# A Minibinder Against Steroid Delta-Isomerase: Reading the Interface Through Substitutions

The target was steroid delta-isomerase from Sphingomonas, an enzyme that shifts a double bond within steroid molecules. The binder was a 73-residue helical minibinder.

Target sequence: MPNPEKMIAAVHAYIAAFDAGDPDAVAALYAENATCEDPIGTPQHHGREAIRAFYTESMKTGAKLKLEGPIRVAGDYAVFPFSVNLHYEGSDKRIDVIDTFKFDDNDHVIEMKAYWGQINMHGF

Starting binder sequence: MKKKRTELSKKELKKEALGALLSFSNRETLEEYLEEESKKEEYSPELREKLKKQVWELAQEMLKEIKEERKKQ

This is the structural model for those sequences.
């Protein structure tokens, strides 16, 4: 049911909204009852309002996202590699991340999981 | 004799602080997470309590410094 072209567009919209520091635009990509686990192994944010709050806080860093390879689409999932980039203490910091977005039948993200840990953090 | 980890390097602490900024929206959930992760990482009780008390504050200090650096550019 999710449209692959809309799924790809949502990934680009996600990156653009984060780069704009726009937590409302990011939250709008999610279903009302969605979950966001970022990174995997941390407590999930349940529901669009909690997800909005999460992005409000993370965007305060001024970090920028860069797509690092092709977006994979299979079934209800988009899976994509990207980097989180910011400058701090005179050097560039970078985190290498893979996100998975699961879409519902209304082309909203119903489940997001981000894969990264300290070994993926560079520039320190 | 199995010795639990008693300290983190400055680099590791900075990674904890940045990770907290990017992953948590409030102090309570961060502290609960740090309690559980410290058990998995086999940190000493002293290190566990230090991290629970300090990582949120270090993250807020880091955020302030990030914002100040951005103003100078």
């Amino acid at each position: 049911m999710p449209n692959p072209e809309k799924m790809i567009a949502a990934v680009h919209a996600y990156i653009a909204a984060f780069d704009a520091g726009d937590p409302d635009a990011v939250a709008a990509l999610y279903a009302e009852n969605a979950t966001c686990e970022d990174p995997i192994g941390t407590p999930q944010h349940h529901g669009r309002e909690a997800i909005r709050a999460f992005y409000t806080e993370s965007m305060k860093t001024g970090a920028k996202l860069k797509l690092e390879g092709p977006i994979r689409v299979a079934g209800d999932y988009a899976v994509f590699p990207f980097s989180v980039n910011l400058h701090y203490e005179g050097s560039d910091k970078r985190i290498d991340v893979i996100d998975t977005f699961k879409f519902d039948d209304n082309d909203h993200v119903i489940e997001m999981k981000a894969y990264w840990g300290q070994i993926n953090m560079h520039g320190f | 004799m199995k010795k639990k980890r008693t300290e983190l390097s400055k680099k590791e602490l900075k990674k904890e602080a940045l990770g907290a900024l990017l992953s948590f929206s409030n102090r309570e959930t961060l502290e609960e997470y740090l309690e559980e992760e410290s058990k998995k990482e086999e940190y000493s009780p002293e290190l566990r309590e230090k991290l629970k008390k300090q990582v949120w504050e270090l993250a807020q200090e880091m955020l302030k410094e990030i914002k100040e650096e951005r103003k100078k550019q």

All structures and outcomes here are computed, not measured, and only experiments could confirm them.

## The site

Binder helix 1 lay near the target's Gln118, Met121 and Phe124. The loop after it, with Phe24 and Ser25, met target residues Thr42, Pro43 and Glu57. Helix 2 added Tyr33, also near Thr42 and Pro43, and helix 4 ran past target residues Lys60, Thr61, Tyr88 and Glu89. Each trial was compared with the current lead, which at first was the starting design.

## Helix 1, the loop and helix 4

Trial 1 combined lysine 15 to leucine, phenylalanine 24 to tyrosine, glutamate 65 to tyrosine and lysine 67 to asparagine. Lys15 had hydrogen-bonded to the backbone of target Gln118 and Met121 and packed against Phe124; Phe24 had packed on target Thr42 and Pro43; Glu65 had hydrogen-bonded to target Tyr88, near the like-charged Glu89; Lys67 had only grazed target Lys60. Predicted affinity fell sharply, and the lead stayed unchanged. The model could not place the variant reliably. Leucine's side chain cannot hydrogen-bond, which may have contributed, but the four changes cannot be separated.

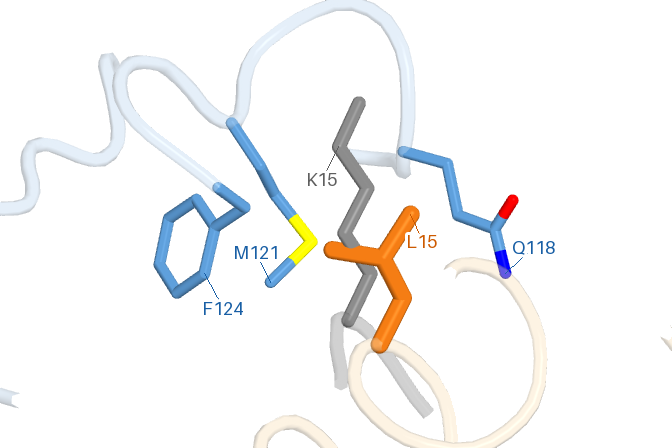
Lysine 15 to leucine near target Gln118, Met121 and Phe124, with the old side chain gray, the new one orange and target residues blue. In every panel, a dashed line is a polar contact in that particular model; the description keeps to bonds found in a majority of the models.

Trial 2 made one substitution, glutamate 12 to leucine, where the old side chain had only brushed target Gln118. It was predicted to be neutral, so the lead was kept. Leu12 made the same slight contact. Binder Ser23 gained a hydrogen bond to the backbone of target Asp38, yet the score hardly moved. Position 12 was probably too peripheral for its side chain to matter much.

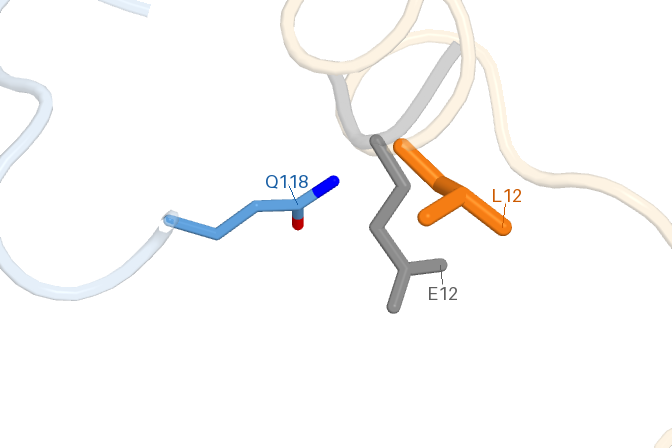
Glutamate 12 to leucine beside target Gln118.

Trial 3 brought together leucine 18 to glutamate, leucine 22 to alanine, leucine 63 to phenylalanine and glutamate 69 to glutamine. Leu18 had packed on target Leu86, Met121 and Phe124; Leu22 had lightly touched several residues, including target Phe54 and Ile95; Leu63 had covered target Lys60 and Thr61; Glu69 had packed on Tyr88 and hydrogen-bonded to the backbone of Glu89. The set was far inferior by the score and was dropped. No dependable pose emerged. A charged glutamate among the target's oily side chains at position 18 is one plausible cause.

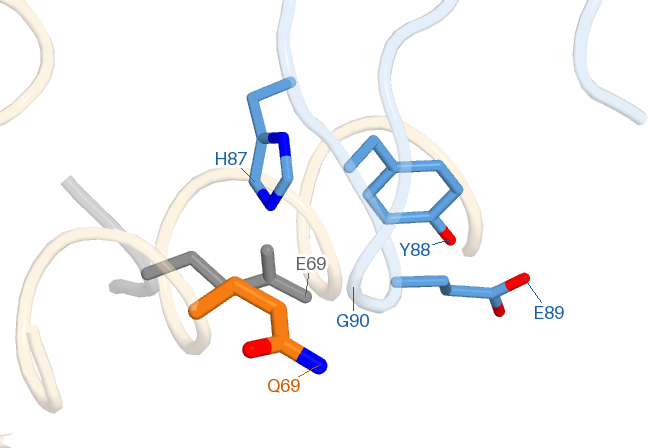
Glutamate 69 to glutamine, laid onto the earlier design's pose, near target His87, Tyr88, Glu89 and Gly90.

Trial 4 tested lysine 15 to leucine again, with leucine 21 to tyrosine, phenylalanine 24 to leucine and glutamate 69 to valine. Leu21 had packed on target Thr61; the other three had the contacts already described. The combination was predicted to destabilize the complex strongly, and the lead did not change. Its placement was too uncertain to read new contacts. Leucine 15 and valine 69 both lack side chains able to hydrogen-bond, a possible but unisolated reason.

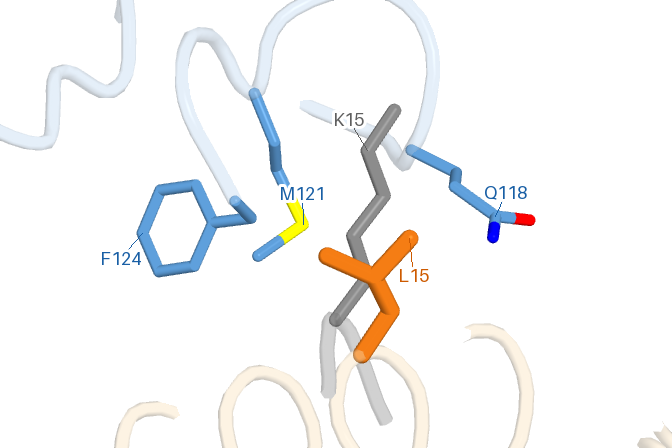
Lysine 15 to leucine near target Gln118, Met121 and Phe124.

Trial 5 joined glutamate 12 to arginine, glutamate 16 to glutamine, leucine 22 to isoleucine and isoleucine 66 to glutamine. Glu16 had hydrogen-bonded to target Gln118, and Ile66 had packed on target Thr61, Leu86 and Tyr88. Computed binding went down by a wide margin; none of the four was carried forward. Again the model offered no reliable arrangement. Polar glutamine may have suited Ile66's largely nonpolar surroundings poorly.

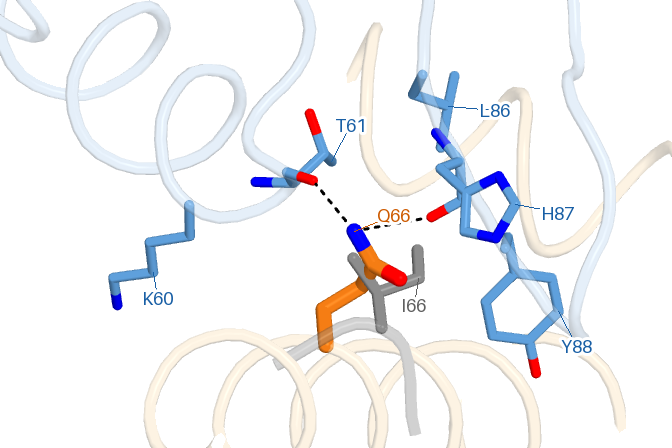
Isoleucine 66 to glutamine near target Lys60, Thr61, Leu86, His87 and Tyr88.

Trial 6 paired lysine 11 to glutamine and leucine 22 to glutamate with phenylalanine 24 to lysine and glutamate 69 to glutamine. Lys11 had packed on target Phe124. These substitutions were predicted to be strongly deleterious, leaving the lead in place, and the variant's pose was not trustworthy. New charges at positions 22 and 24, both formerly nonpolar, may have been costly.

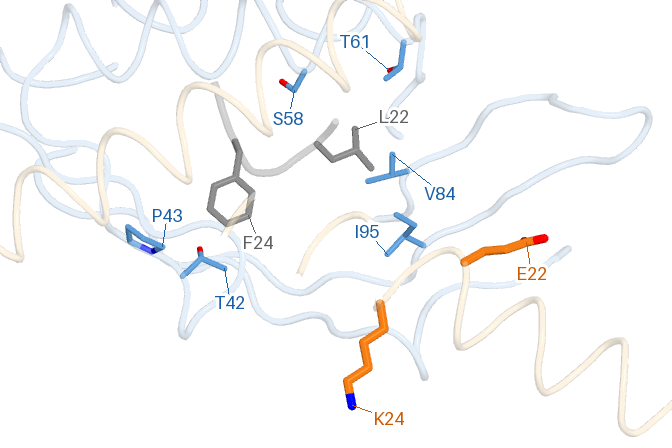
Leucine 22 to glutamate and phenylalanine 24 to lysine, laid onto the earlier design's pose, near target Thr42, Pro43, Ser58, Thr61, Val84 and Ile95.

Trial 7 changed leucine 18 to threonine, leucine 22 to arginine, tyrosine 33 to tryptophan and isoleucine 66 to alanine. Tyr33 had packed on target Thr42 and Pro43. The outcome was a large predicted loss of affinity, and the lead held. No contacts could be assigned with confidence. Threonine and alanine are smaller than the residues they replaced, so lost nonpolar surface may have played a part.

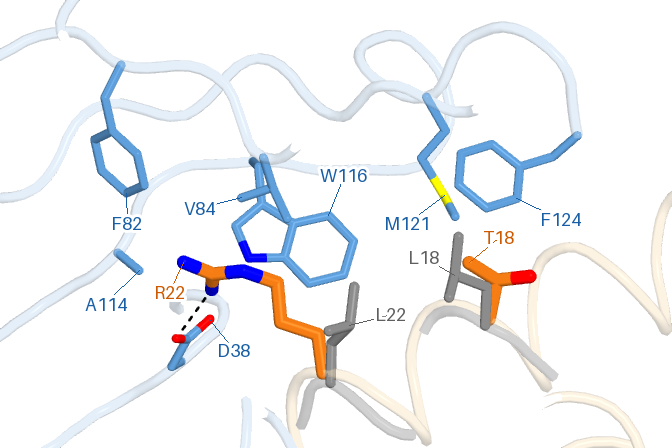
Leucine 22 to arginine and leucine 18 to threonine near target Asp38, Phe82, Val84, Ala114, Trp116, Met121 and Phe124.

## The loop beside Glu57

Trial 8 made a single substitution, serine 25 to threonine. Ser25 had packed on target Glu57. The variant was superior by the score and became the current lead, carrying Thr25 forward. Thr25 kept Glu57 and added target Phe54, while Ser23 hydrogen-bonded to the backbone of Asp38. Threonine's extra methyl group probably helped by reaching Phe54; the Ser23 bond had also appeared in Trial 2 without a gain.

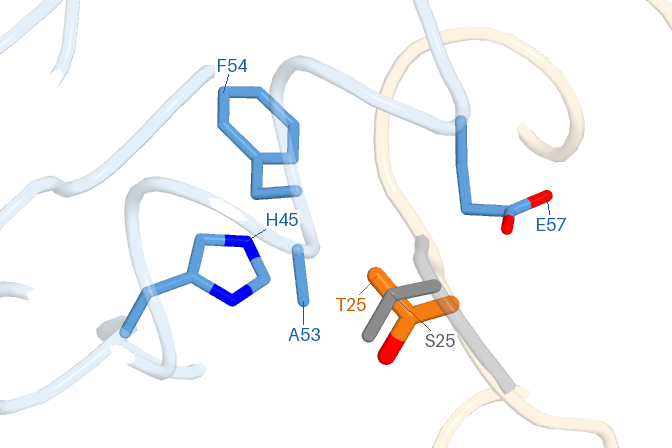
Serine 25 to threonine near target His45, Ala53, Phe54 and Glu57.

## The end of helix 1

Trial 9 tested leucine 22 to valine alone. Leu22 had made light contact with target Phe54, Ser58, Thr61 and Ile95. Predicted affinity fell steeply, so Leu22 stayed. Val22 packed on target Trp116 instead, while Ser23 lost its bond to Asp38, Phe24 its contact with Pro43, and Arg70 its bond to the backbone of Lys60. The smaller valine may have filled this spot less well.

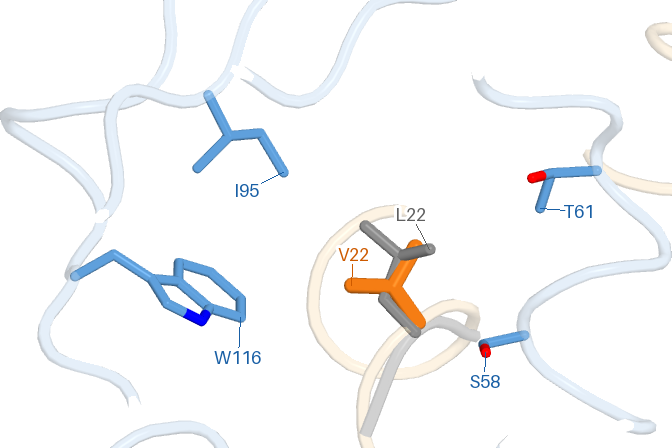
Leucine 22 to valine near target Ser58, Thr61, Ile95 and Trp116.

Trial 10 replaced serine 23 with lysine, where the serine had hydrogen-bonded to the backbone of target Asp38. The variant was inferior by the score, and the lead kept Ser23. Lys23 packed on target Pro39 and Trp116, but the Asp38 bond disappeared and Phe24 no longer packed on Pro43. The bulkier, charged side chain perhaps gained less than those losses cost.

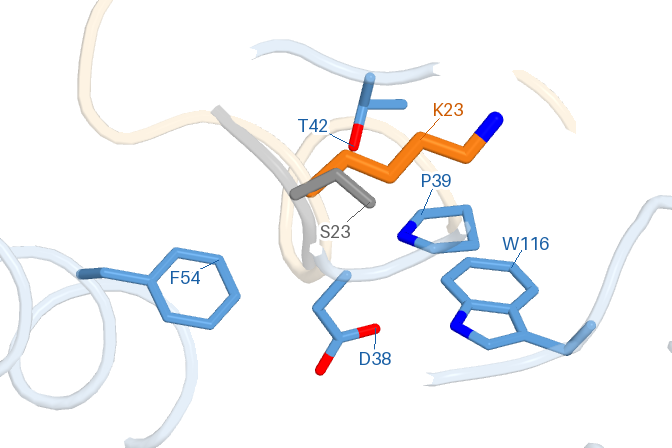
Serine 23 to lysine near target Asp38, Pro39, Thr42, Phe54 and Trp116.

## Helix 4 beside Tyr88

Trial 11 combined glutamate 16 to methionine, glutamate 28 to lysine, serine 38 to glycine and methionine 62 to isoleucine. Glu16 had bonded to target Gln118 and Met62 had packed on target Tyr88; Glu28 and Ser38 had no lasting target contact. Computed binding dropped greatly, and the lead was retained. Ile62 still met Tyr88, Met16 had no stable partner, Leu22 gained Thr61, and Arg70 bonded to Thr61's backbone. These contacts do not explain so large a drop.

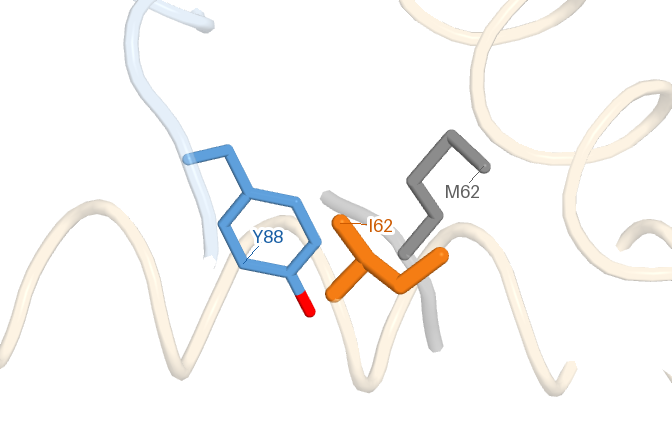
Methionine 62 to isoleucine beside target Tyr88.

Trial 12 put lysine 11 to glutamine together with methionine 62 to arginine, leucine 63 to isoleucine and glutamate 69 to tyrosine. The old residues had met target Phe124, Tyr88, Lys60 with Thr61, and Tyr88 with the backbone of Glu89, respectively. The group was predicted to be highly deleterious and was rejected. Its pose was unresolved, so the contacts give no explanation.

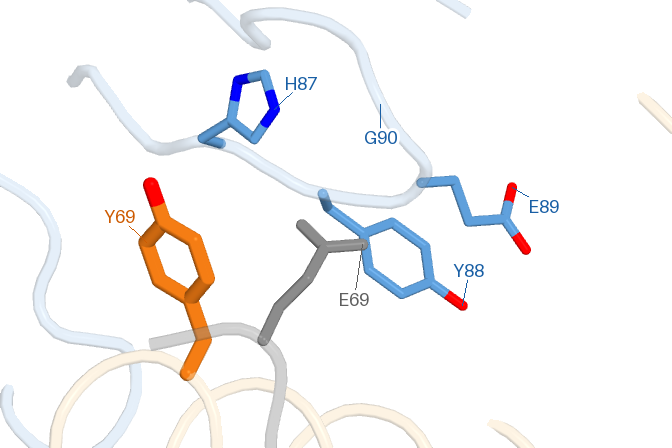
Glutamate 69 to tyrosine, laid onto the earlier design's pose, near target His87, Tyr88, Glu89 and Gly90.

## The loop and its neighbours

Trial 13 introduced phenylalanine 24 to histidine, threonine 25 to tyrosine, tyrosine 33 to leucine and arginine 70 to isoleucine. In the lead, Phe24 packed on target Thr42 and Pro43, Thr25 on Phe54 and Glu57, and Tyr33 on Thr42, while Arg70 bonded to Lys60's backbone. A severe predicted loss followed, and nothing was carried forward. His24 and Tyr25 held no steady contact, Leu33 kept Thr42, and Ile70 merely skimmed Thr61 and Gly62. Leu22 gained Thr61 as Leu63 lost it. Losing the loop's packing is a likely contributor.

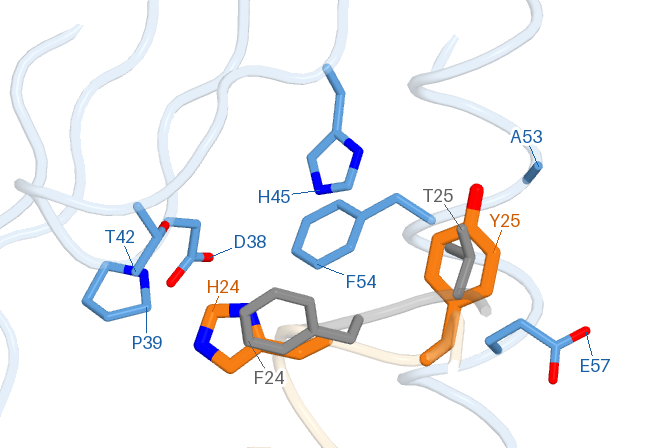
Threonine 25 to tyrosine and phenylalanine 24 to histidine near target Asp38, Pro39, Thr42, His45, Ala53, Phe54 and Glu57.

Trial 14 merged serine 23 to aspartate, threonine 25 to isoleucine, methionine 62 to glutamine and glutamate 69 to isoleucine. These positions had served target Asp38, Phe54 with Glu57, Tyr88, and Tyr88 with Glu89's backbone. The complex was predicted to be much less stable, and the lead survived intact. No firm pose was available. Isoleucine 69 could not have replaced glutamate's side-chain hydrogen bond, one possible factor among four changes.

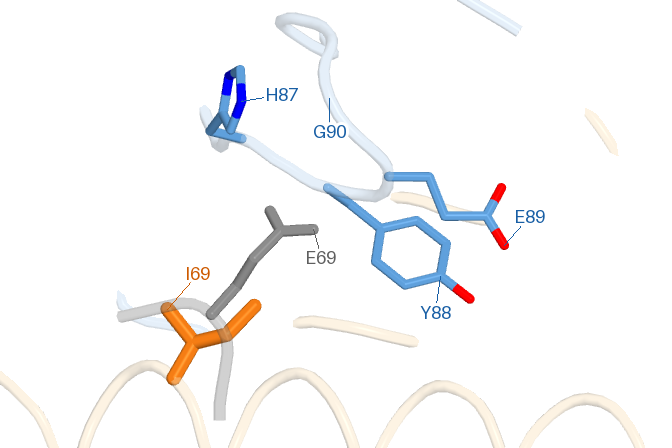
Glutamate 69 to isoleucine, laid onto the earlier design's pose, near target His87, Tyr88, Glu89 and Gly90.

## Helices 1 and 4 together

Trial 15 united glutamate 16 to methionine, glycine 19 to alanine, methionine 62 to isoleucine and glutamate 65 to arginine. Glu16 had bonded to target Gln118, Gly19 had grazed Trp116 and Met121, Met62 had packed on Tyr88, and Glu65 had bonded to Tyr88 close to like-charged Glu89. Together they were predicted to be beneficial, and all four joined Thr25 in the new current lead. Arg65 formed a salt bridge with target Glu89, though Lys14 lost its own. Ala19 packed on Trp116, Ile62 kept Tyr88, and Met16 barely reached Gln118. Swapping like charge for opposite charge beside Glu89 probably helped, but no variant isolated it.

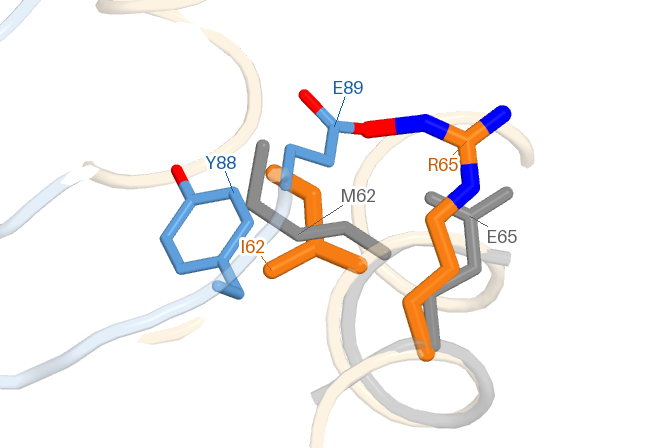
Glutamate 65 to arginine and methionine 62 to isoleucine near target Tyr88 and Glu89.

Trial 16 assembled lysine 15 to tyrosine, phenylalanine 24 to tyrosine, leucine 63 to lysine and isoleucine 66 to threonine. In the lead, Lys15 and Phe24 kept their original contacts, Leu63 packed on target Lys60, and Ile66 on Thr61 and Tyr88. Predicted affinity collapsed, so the lead remained. The pose could not be trusted. Lysine 63 would have brought positive charge near target Lys60, a possible penalty.

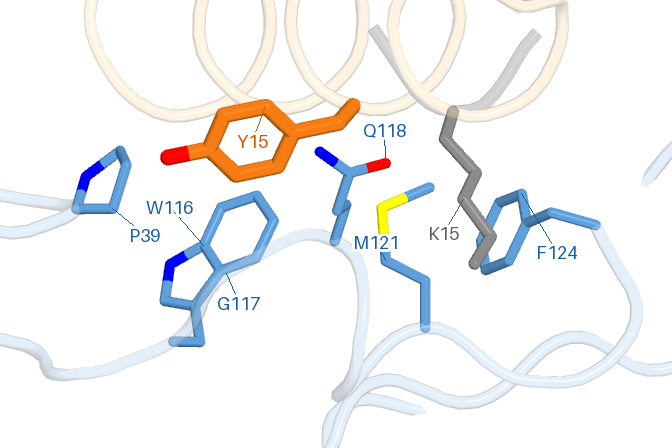
Lysine 15 to tyrosine near target Pro39, Trp116, Gly117, Gln118, Met121 and Phe124.

## The final design

The best design overall was the lead from Trial 15, carrying Met16, Ala19, Thr25, Ile62 and Arg65. It was predicted to bind far better than the starting design.

Final binder sequence: MKKKRTELSKKELKKMALAALLSFTNRETLEEYLEEESKKEEYSPELREKLKKQVWELAQEILKRIKEERKKQ

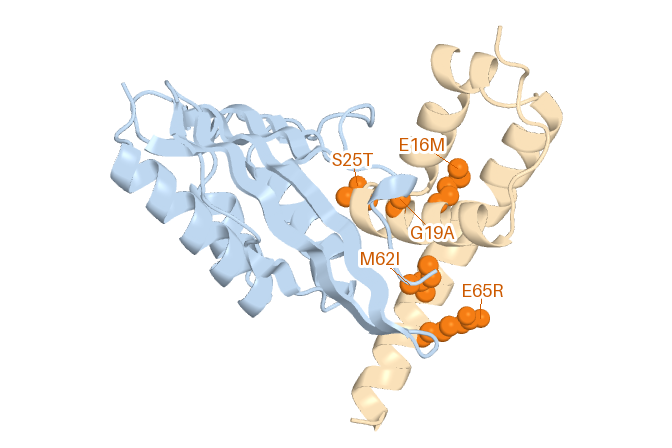
The whole final complex, with the target pale blue, the binder pale orange and the side chains that differ from the start shown as orange spheres.

## What this target wants from a binder

The predictions favored a nonpolar core with selected polar anchors. Leucine 22 had the clearest support, since valine alone was costly. Leucine 18 and isoleucine 66 suited the target's nonpolar surfaces, and every set that replaced either fell far behind, though always alongside other changes. The same caution covers Phe24 against Thr42 and Pro43, Lys15 at the backbone of Gln118 and Met121, and Glu69 at the backbone of Glu89.

In the loop, threonine 25 was favored over serine on its own; tyrosine and isoleucine there appeared only in failing sets. Small, polar Ser23 was preferred to lysine. Near target Glu89, arginine 65 was a promising source of opposite charge, and isoleucine 62 was compatible with Tyr88, but neither was tested alone. Position 12 tolerated leucine.

The predictions advise against charge in the nonpolar core, against giving up side chains that bond to the target's backbone, and against crediting any one member of a group of substitutions.